User: The target is a heavy-metal-associated domain-containing protein from Actinomycetota, possibly just one domain of it. Where does this antibody Fv sit on it?

Target: MDEFVLGVTGMDCGACERRIEVSLGKVAGVRRVFADHDANQVRVVLDQGGSEAAVRATITAAGFQVKL

Starting Fv: VH: EVQLQQSGAELVKPGASVKLSCTASGFTFTFLYMHWVKQRPEKGLEWIGRIKPSSGETKYDPKFQDKATITADTSSNTAYLQLSSLTSEDTAVYYCAGFRAPPENYWGQGTTLTVSS VL: DIQMTQSPASLSASVGETVTITCRASGNIDDLLAWYQQKQGKSPQLLVYNADMLEDGVPSRFSGSGSGTQYSLKINSLQPEDFGSYYCQHDDGDTATFGGGTKLEIK

Computed backbone of the complex, before any changes:
């Protein structure tokens, strides 16, 4: 399993966190998601089939900004 | 792994206040939203409110807005529920629960509060 | 404010039967619905999240379905260990609401 933290802006409440977490839960290989709007971070745990690129794309598609 | 340990049973008189506690271990406390849930047999589970421990931000069901105060102490990984102006309607089991993204869902063992003359 | 109406309030069934419990939300909740099982004297345990996602370790005879305002929990081939209380929960990330509960008793 692989674990990483992404900088993510545009989240302003718990509902935004939930939206990201639900969206990432649909991504293949995503095991755990922790979004924190106060820290501007999303922590992701991937299994062997997971893709960080897919995670980044999903966050962007949900309307949030991922730090490079 | 993640464990929520609640304080012991309370027997209190009407009109008093009580402060229940819930201590988290095995997980970073600041990653959880800490919720409090009331259960009376005839009413099932009732959500009281929650706190985000890292910011202190709280949300309450309007029904409990003047009854309950939720606080947290990040140095001790403990959330608190204070109930005021106790009546017999406050007799219940109170659960703390730590939610994050589903399926991250952890419950304490419950604390029995009895309000009796 | 979203209100959850759960039915039936109580249900008796025999081992091997299939039962269905329903929750109706007062407005669209976008599949943000969980199902819990609670055995007497125990804390609730998550069965289903996001309307139809089965929690790890939960038997496949449990399934969730629904969308919008109407959701169901189905238990196929009921086992003795399935009796207890069941609750739906809406949780939008800020606030939460439980249904009134269903007491499932084995005949």
């Amino acid at each position: 399993m692989d674990e990483f933290v992404l900088g993510v802006t545009g989240m302003d409440c718990g509902a935004c966190e939930r939206r990201i977490e639900v969206s990432l839960g649909k991504v293949a290989g995503v095991r755990r998601v922790f979004a924190d709007h106060d820290a501007n971070q999303v922590r992701v745990v991937l299994d062997q089939g997971g893709s960080e690129a897919a995670v980044r794309a999903t966050i962007t598609a949900a309307g949030f900004q991922v730090k490079l | 792994e993640v464990q929520l340990q609640q304080s012991g049973a309370e027997l209190v008189k009407p009109g008093a206040s009580v402060k229940l506690s819930c201590t988290a271990s095995g997980f970073t406390f600041t990653f959880l939203y800490m919720h409090w849930v009331k259960q009376r047999p005839e009413k099932g589970l009732e959500w009281i409110g929650r706190i985000k421990p890292s910011s202190g931000e709280t949300k309450y069901d309007p029904k409990f807005q003047d009854k309950a105060t939720i606080t947290a102490d990040t140095s001790s990984n403990t959330a608190y529920l204070q109930l005021s102006s106790l009546t017999s309607e406050d007799t219940a089991v109170y659960y703390c629960a730590g939610f994050r993204a589903p399926p991250e869902n952890y419950w304490g063992q419950g604390t029995t509060l009895t309000v009796s003359s | 404010d979203i209100q959850m109406t759960q039915s039936p309030a109580s249900l008796s069934a025999s081992v091997g039967e299939t039962v269905t419990i329903t929750c109706r939300a007062s407005g669209n909740i976008d599949d943000l619905l969980a199902w819990y099982q609670q055995k007497q004297g125990k804390s609730p345990q998550l069965l289903v999240y996001n309307a139809d996602m089965l929690e790890d370790g939960v038997p496949s005879r449990f399934s969730g379905s629904g969308s919008g305002t109407q959701y169901s929990l189905k238990i196929n081939s009921l086992q003795p260990e399935d009796f207890g209380s069941y609750y739906c929960q809406h949780d939008d990330g800020d606030t939460a609401t439980f249904g009134g509960g269903t007491k499932l008793e084995i005949k």

Model: It covers a helix spanning Gly14 to Lys26, strand residues including Arg32, Phe34 and Arg43, and nearby loops. All structures and binding outcomes here are computed, not measured. Numbering is sequential along each chain; antibody residues carry HC (heavy) or LC (light), and unlabelled residues are the target's.

User: What does HC F31Q + LC N50I do?

Model: HC Phe31 rests against Arg43, and LC Asn50 grazes Arg18 and Val22. Predicted affinity holds about level, so the baseline stays. The glutamine meets Phe34 and the isoleucine Val22 and Lys26, apparently an even trade.

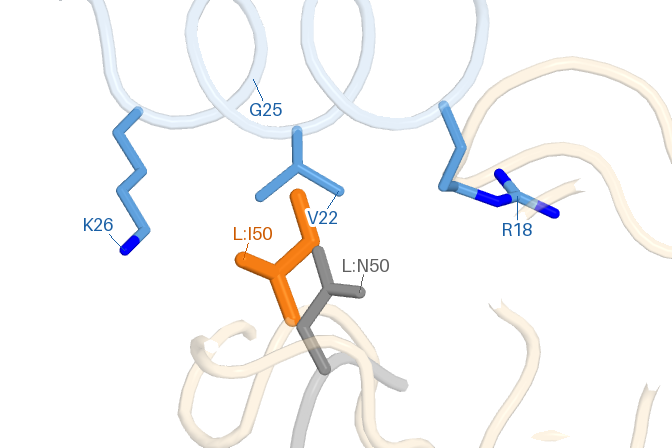
LC N50I near Arg18, Val22 and Lys26, with the old side chain gray, the new orange and target residues blue. Throughout, dashed lines are the polar contacts of just the one model drawn; some don't hold up in repeat predictions, and the text doesn't count them.

User: And LC G93S + D94F?

Model: LC Gly93 brushes the helix's start, where LC Asp94 hydrogen-bonds to Gly14's backbone. Predicted affinity falls. No reliable pose emerges, though losing that bond may contribute.

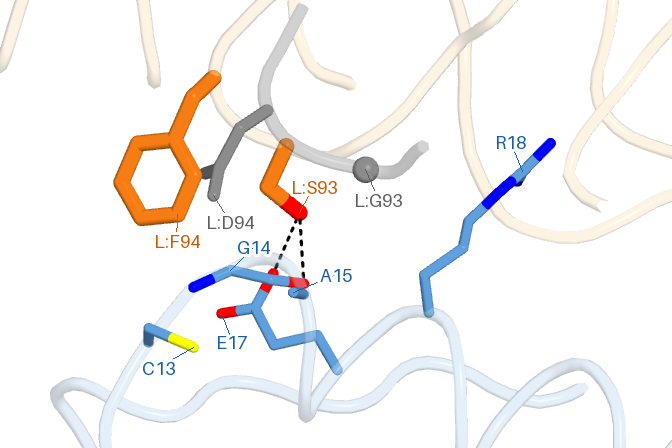
LC G93S + D94F near Gly14 and Ala15.

User: HC P102L + LC D91N?

Model: HC Pro102 leans on Arg18, which LC Asp91 holds through a backbone hydrogen bond. This variant's predicted affinity falls, and its placement is too uncertain to show why.

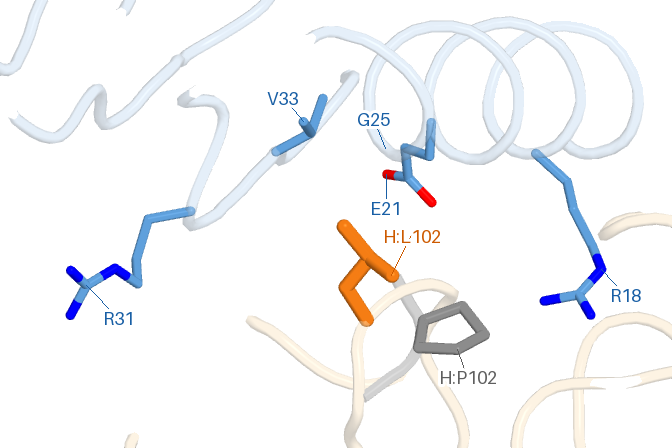
HC P102L near Arg18 and Glu21.

User: What about HC R100A + LC M53R?

Model: HC Arg100 forms salt bridges with Glu17 and Glu21 and contacts Phe34 and Ala35; LC Met53 has no steady partner. Predicted affinity falls. Without a dependable pose, neither mutation can be singled out.

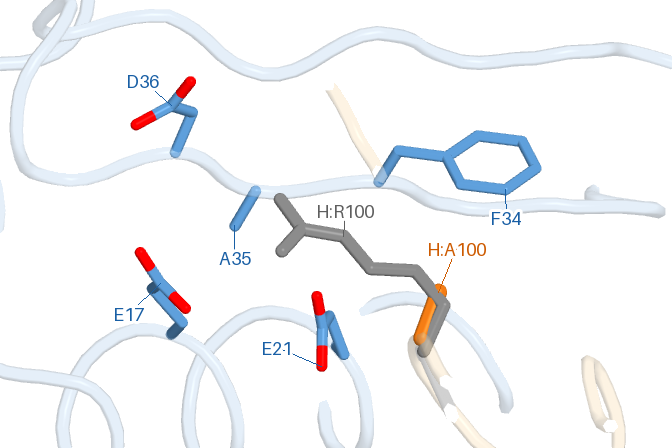
HC R100A near Glu17, Glu21 and Phe34.

User: LC D91F + G93I?

Model: LC Asp91 bonds to Arg18, and LC Gly93 skims Gly14, Ala15 and Arg18. The result is a fall in predicted affinity. The pose is unresolved, but bulky replacements might crowd the helix.

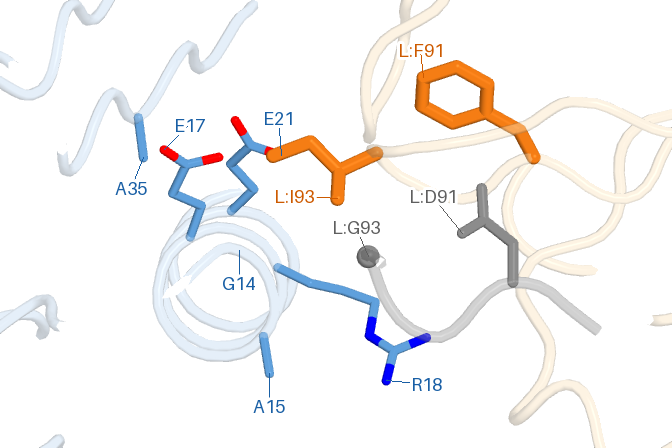
LC D91F + G93I near Gly14 and Arg18.

User: How about HC F31D + P102F?

Model: HC Phe31 touches Arg43, and HC Pro102 touches Arg18. Predicted affinity rises sharply, making this variant the baseline. The aspartate forms a salt bridge with Arg43 and meets Phe34, while the new ring lies across Gly25, Val30, Arg31 and Arg32. HC Ala101 also gains contacts with Arg18 and Glu21. Charge pairing and broader packing may both help.

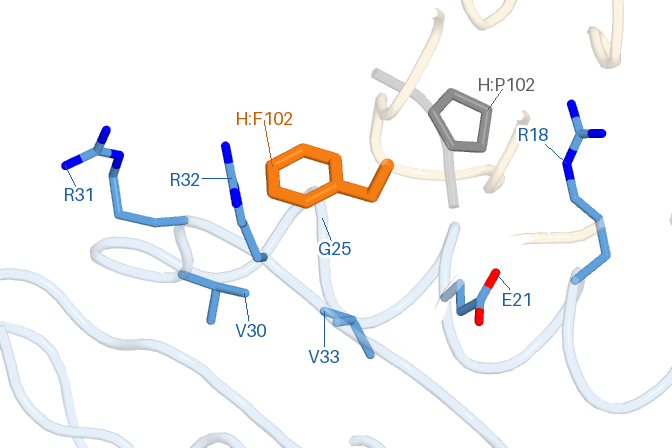
HC P102F near Gly25, Val30, Arg31 and Arg32.

User: HC K52Y + E104V?

Model: HC Lys52 pairs with Glu17, Asp36 and Asp38, and HC Glu104 with Arg32. Predicted affinity falls steeply. No trustworthy pose remains, plausibly because neutral side chains cannot keep those salt bridges.

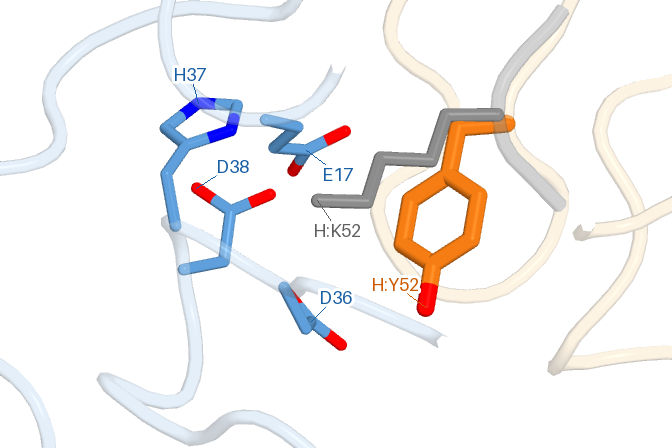
HC K52Y, laid onto the baseline's pose, near Glu17, Asp36 and Asp38.

User: And HC D31F + LC D94G?

Model: HC Asp31 pairs with Arg43, and LC Asp94 bonds to Gly14. A large fall in predicted affinity follows. The geometry is uncertain, but removing both carboxylates probably costs both interactions.

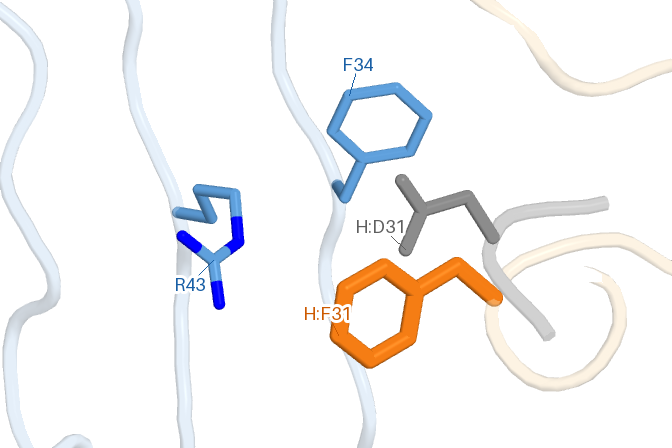
HC D31F near Phe34 and Arg43.

User: HC A101H + Y106N?

Model: HC Ala101 sits against Arg18 and Glu21, with a backbone hydrogen bond to the latter; HC Tyr106 hardly reaches Arg32. Predicted affinity falls. The histidine bonds to Glu21's backbone and touches Val22 and Gly25, while the asparagine finds no steady partner. These contacts don't explain the loss.

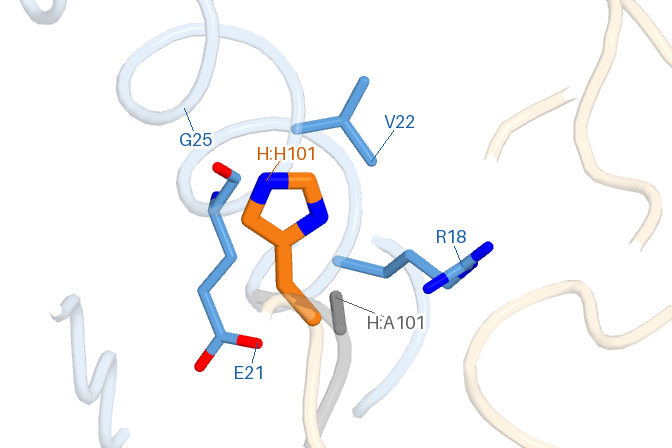
HC A101H near Glu21, Val22 and Gly25.

User: What does HC R100G + LC L32E do?

Model: HC Arg100 bridges Glu17 and Glu21, and LC Leu32 lies against Arg18. Predicted affinity rises, and this variant becomes the baseline. The glycine only grazes Glu21, but the glutamate keeps the Arg18 contact and pairs with Arg19. LC Asp31 now pairs with Lys26, HC Phe102 reaches Val33, and HC Ala101 trades helix packing for Phe34. New charge pairs and a resettled loop may outweigh the lost bridges, though neither mutation is isolated.

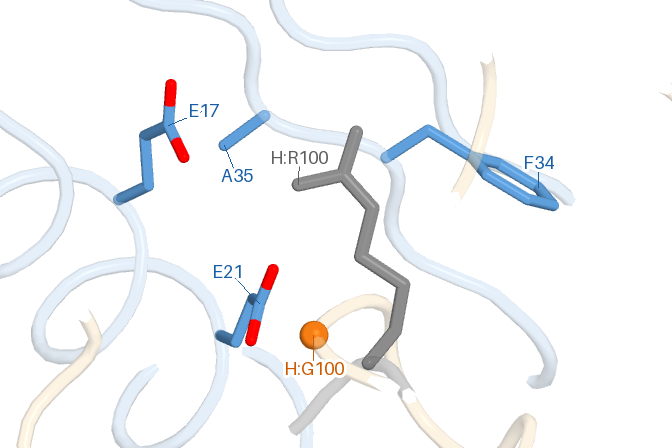
HC R100G near Glu17, Glu21 and Phe34.

User: HC D31N + LC D94Y?

Model: These aspartates hold Arg43 and Gly14's backbone, respectively. Predicted affinity falls a long way. The asparagine scarcely meets Arg43, and the tyrosine touches Gly14 without a hydrogen bond, suggesting that one or both polar links matter.

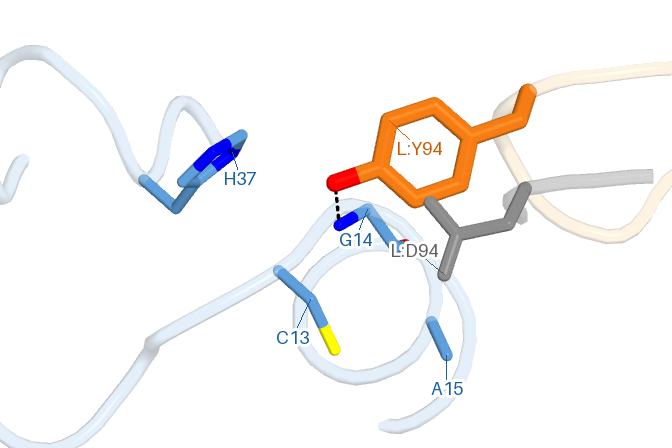
LC D94Y near Gly14 and His37.

User: How about LC E32R + D92S?

Model: LC Glu32 pairs with Arg19, while LC Asp92 brushes the helix's start. Here predicted affinity falls. The serine keeps similar contacts; the arginine still touches Arg18 but loses the bridge, and probably suffers charge repulsion.

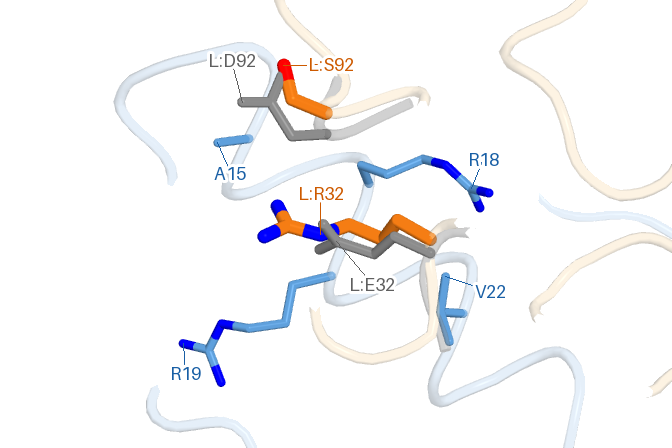
LC E32R + D92S near Arg18 and Arg19.

User: LC N50R + D91W?

Model: In this baseline, both residues hydrogen-bond to Arg18, and LC Asp91 adds a salt bridge to it. Predicted affinity falls heavily. The arginine merely touches Val22 and the tryptophan Arg18. LC Glu32 picks up a bridge to Arg18, seemingly too little to replace its lost polar partners.

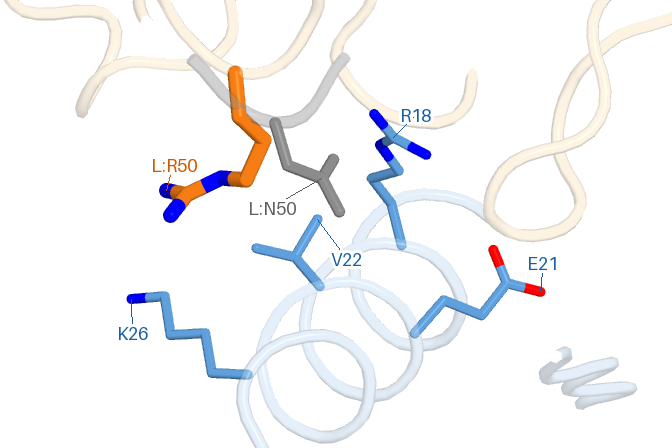
LC N50R near Arg18, Val22 and Lys26.

User: And LC I29L + G93A?

Model: LC Ile29 has no lasting target contact, and LC Gly93 only skims the helix. There is a steep fall in predicted affinity. The leucine stays off the target and the alanine presses on Gly14. Despite new contacts elsewhere, LC Asn50 loses its Arg18 bond and HC Phe102 loses Arg31. The added methyl may shift the interface, or the leucine may reshape its own loop.

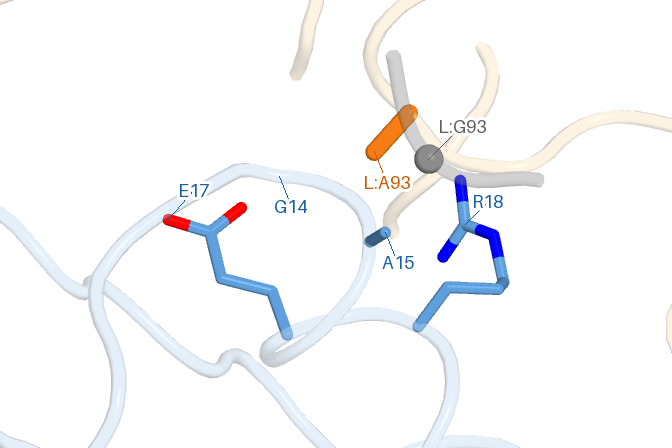
LC G93A near Gly14, Ala15 and Arg18.

User: What about HC K52R + P103V?

Model: HC Lys52 bridges Glu17, Asp36 and Asp38, and HC Pro103 rests on Arg32. Predicted affinity falls sharply. The arginine gains Ala35's backbone but loses Asp38; the valine touches Arg31 and Arg32, while HC Phe102 loses its backbone hydrogen bond to Val33. Lysine's fit, proline's rigidity or both may matter.

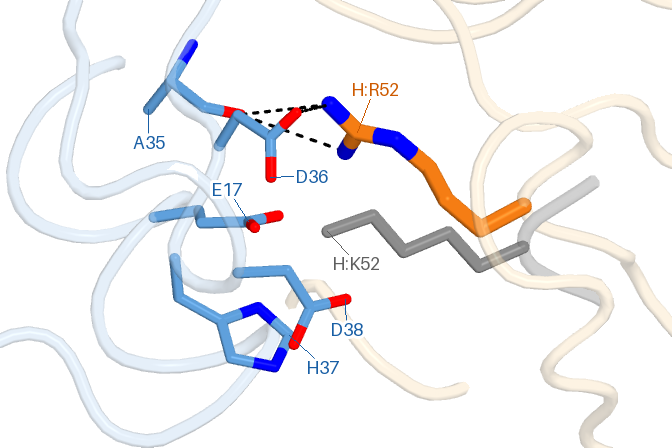
HC K52R near Glu17, Asp36 and Asp38.

User: Which design comes out best, and what does this target want?

Model: The best carries HC F31D + R100G + P102F with LC L32E. Its predicted affinity is far above the start's, and its modelled interface is moderately confident.

Final Fv: VH: EVQLQQSGAELVKPGASVKLSCTASGFTFTDLYMHWVKQRPEKGLEWIGRIKPSSGETKYDPKFQDKATITADTSSNTAYLQLSSLTSEDTAVYYCAGFGAFPENYWGQGTTLTVSS VL: DIQMTQSPASLSASVGETVTITCRASGNIDDELAWYQQKQGKSPQLLVYNADMLEDGVPSRFSGSGSGTQYSLKINSLQPEDFGSYYCQHDDGDTATFGGGTKLEIK

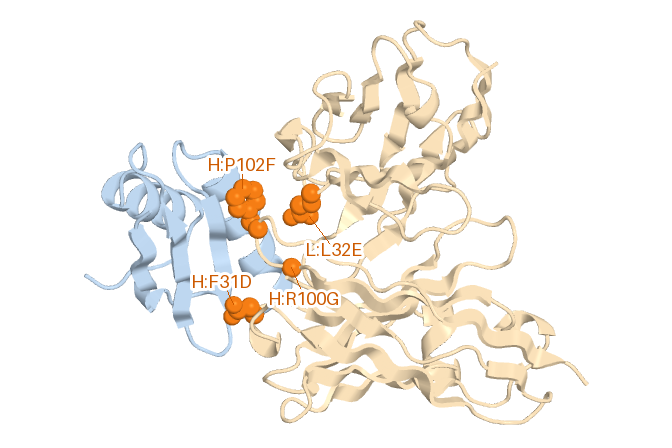
The final complex, target pale blue and binder pale orange, with side chains changed from the start as orange spheres.

The predictions favor acidic partners for the target's basic residues: HC Asp31 for Arg43, HC Glu104 for Arg32, LC Glu32 for Arg19, LC Asp91 for Arg18, and LC Asp31 and LC Asp52 for Lys26. The acidic patch around Glu17 suits HC Lys52, supported by HC Tyr33. They also favor an aromatic HC Phe102 between helix and strand, in a loop with small HC Gly100 and HC Ala101 and rigid HC Pro103, plus hydrogen bonds from LC Asn50 to Arg18 and LC Asp94 to Gly14.

They disfavor removing those charge pairs, placing arginine beside Arg18 and Arg19, and enlarging LC Gly93. Because mutations come in pairs, each single-position preference remains an inference.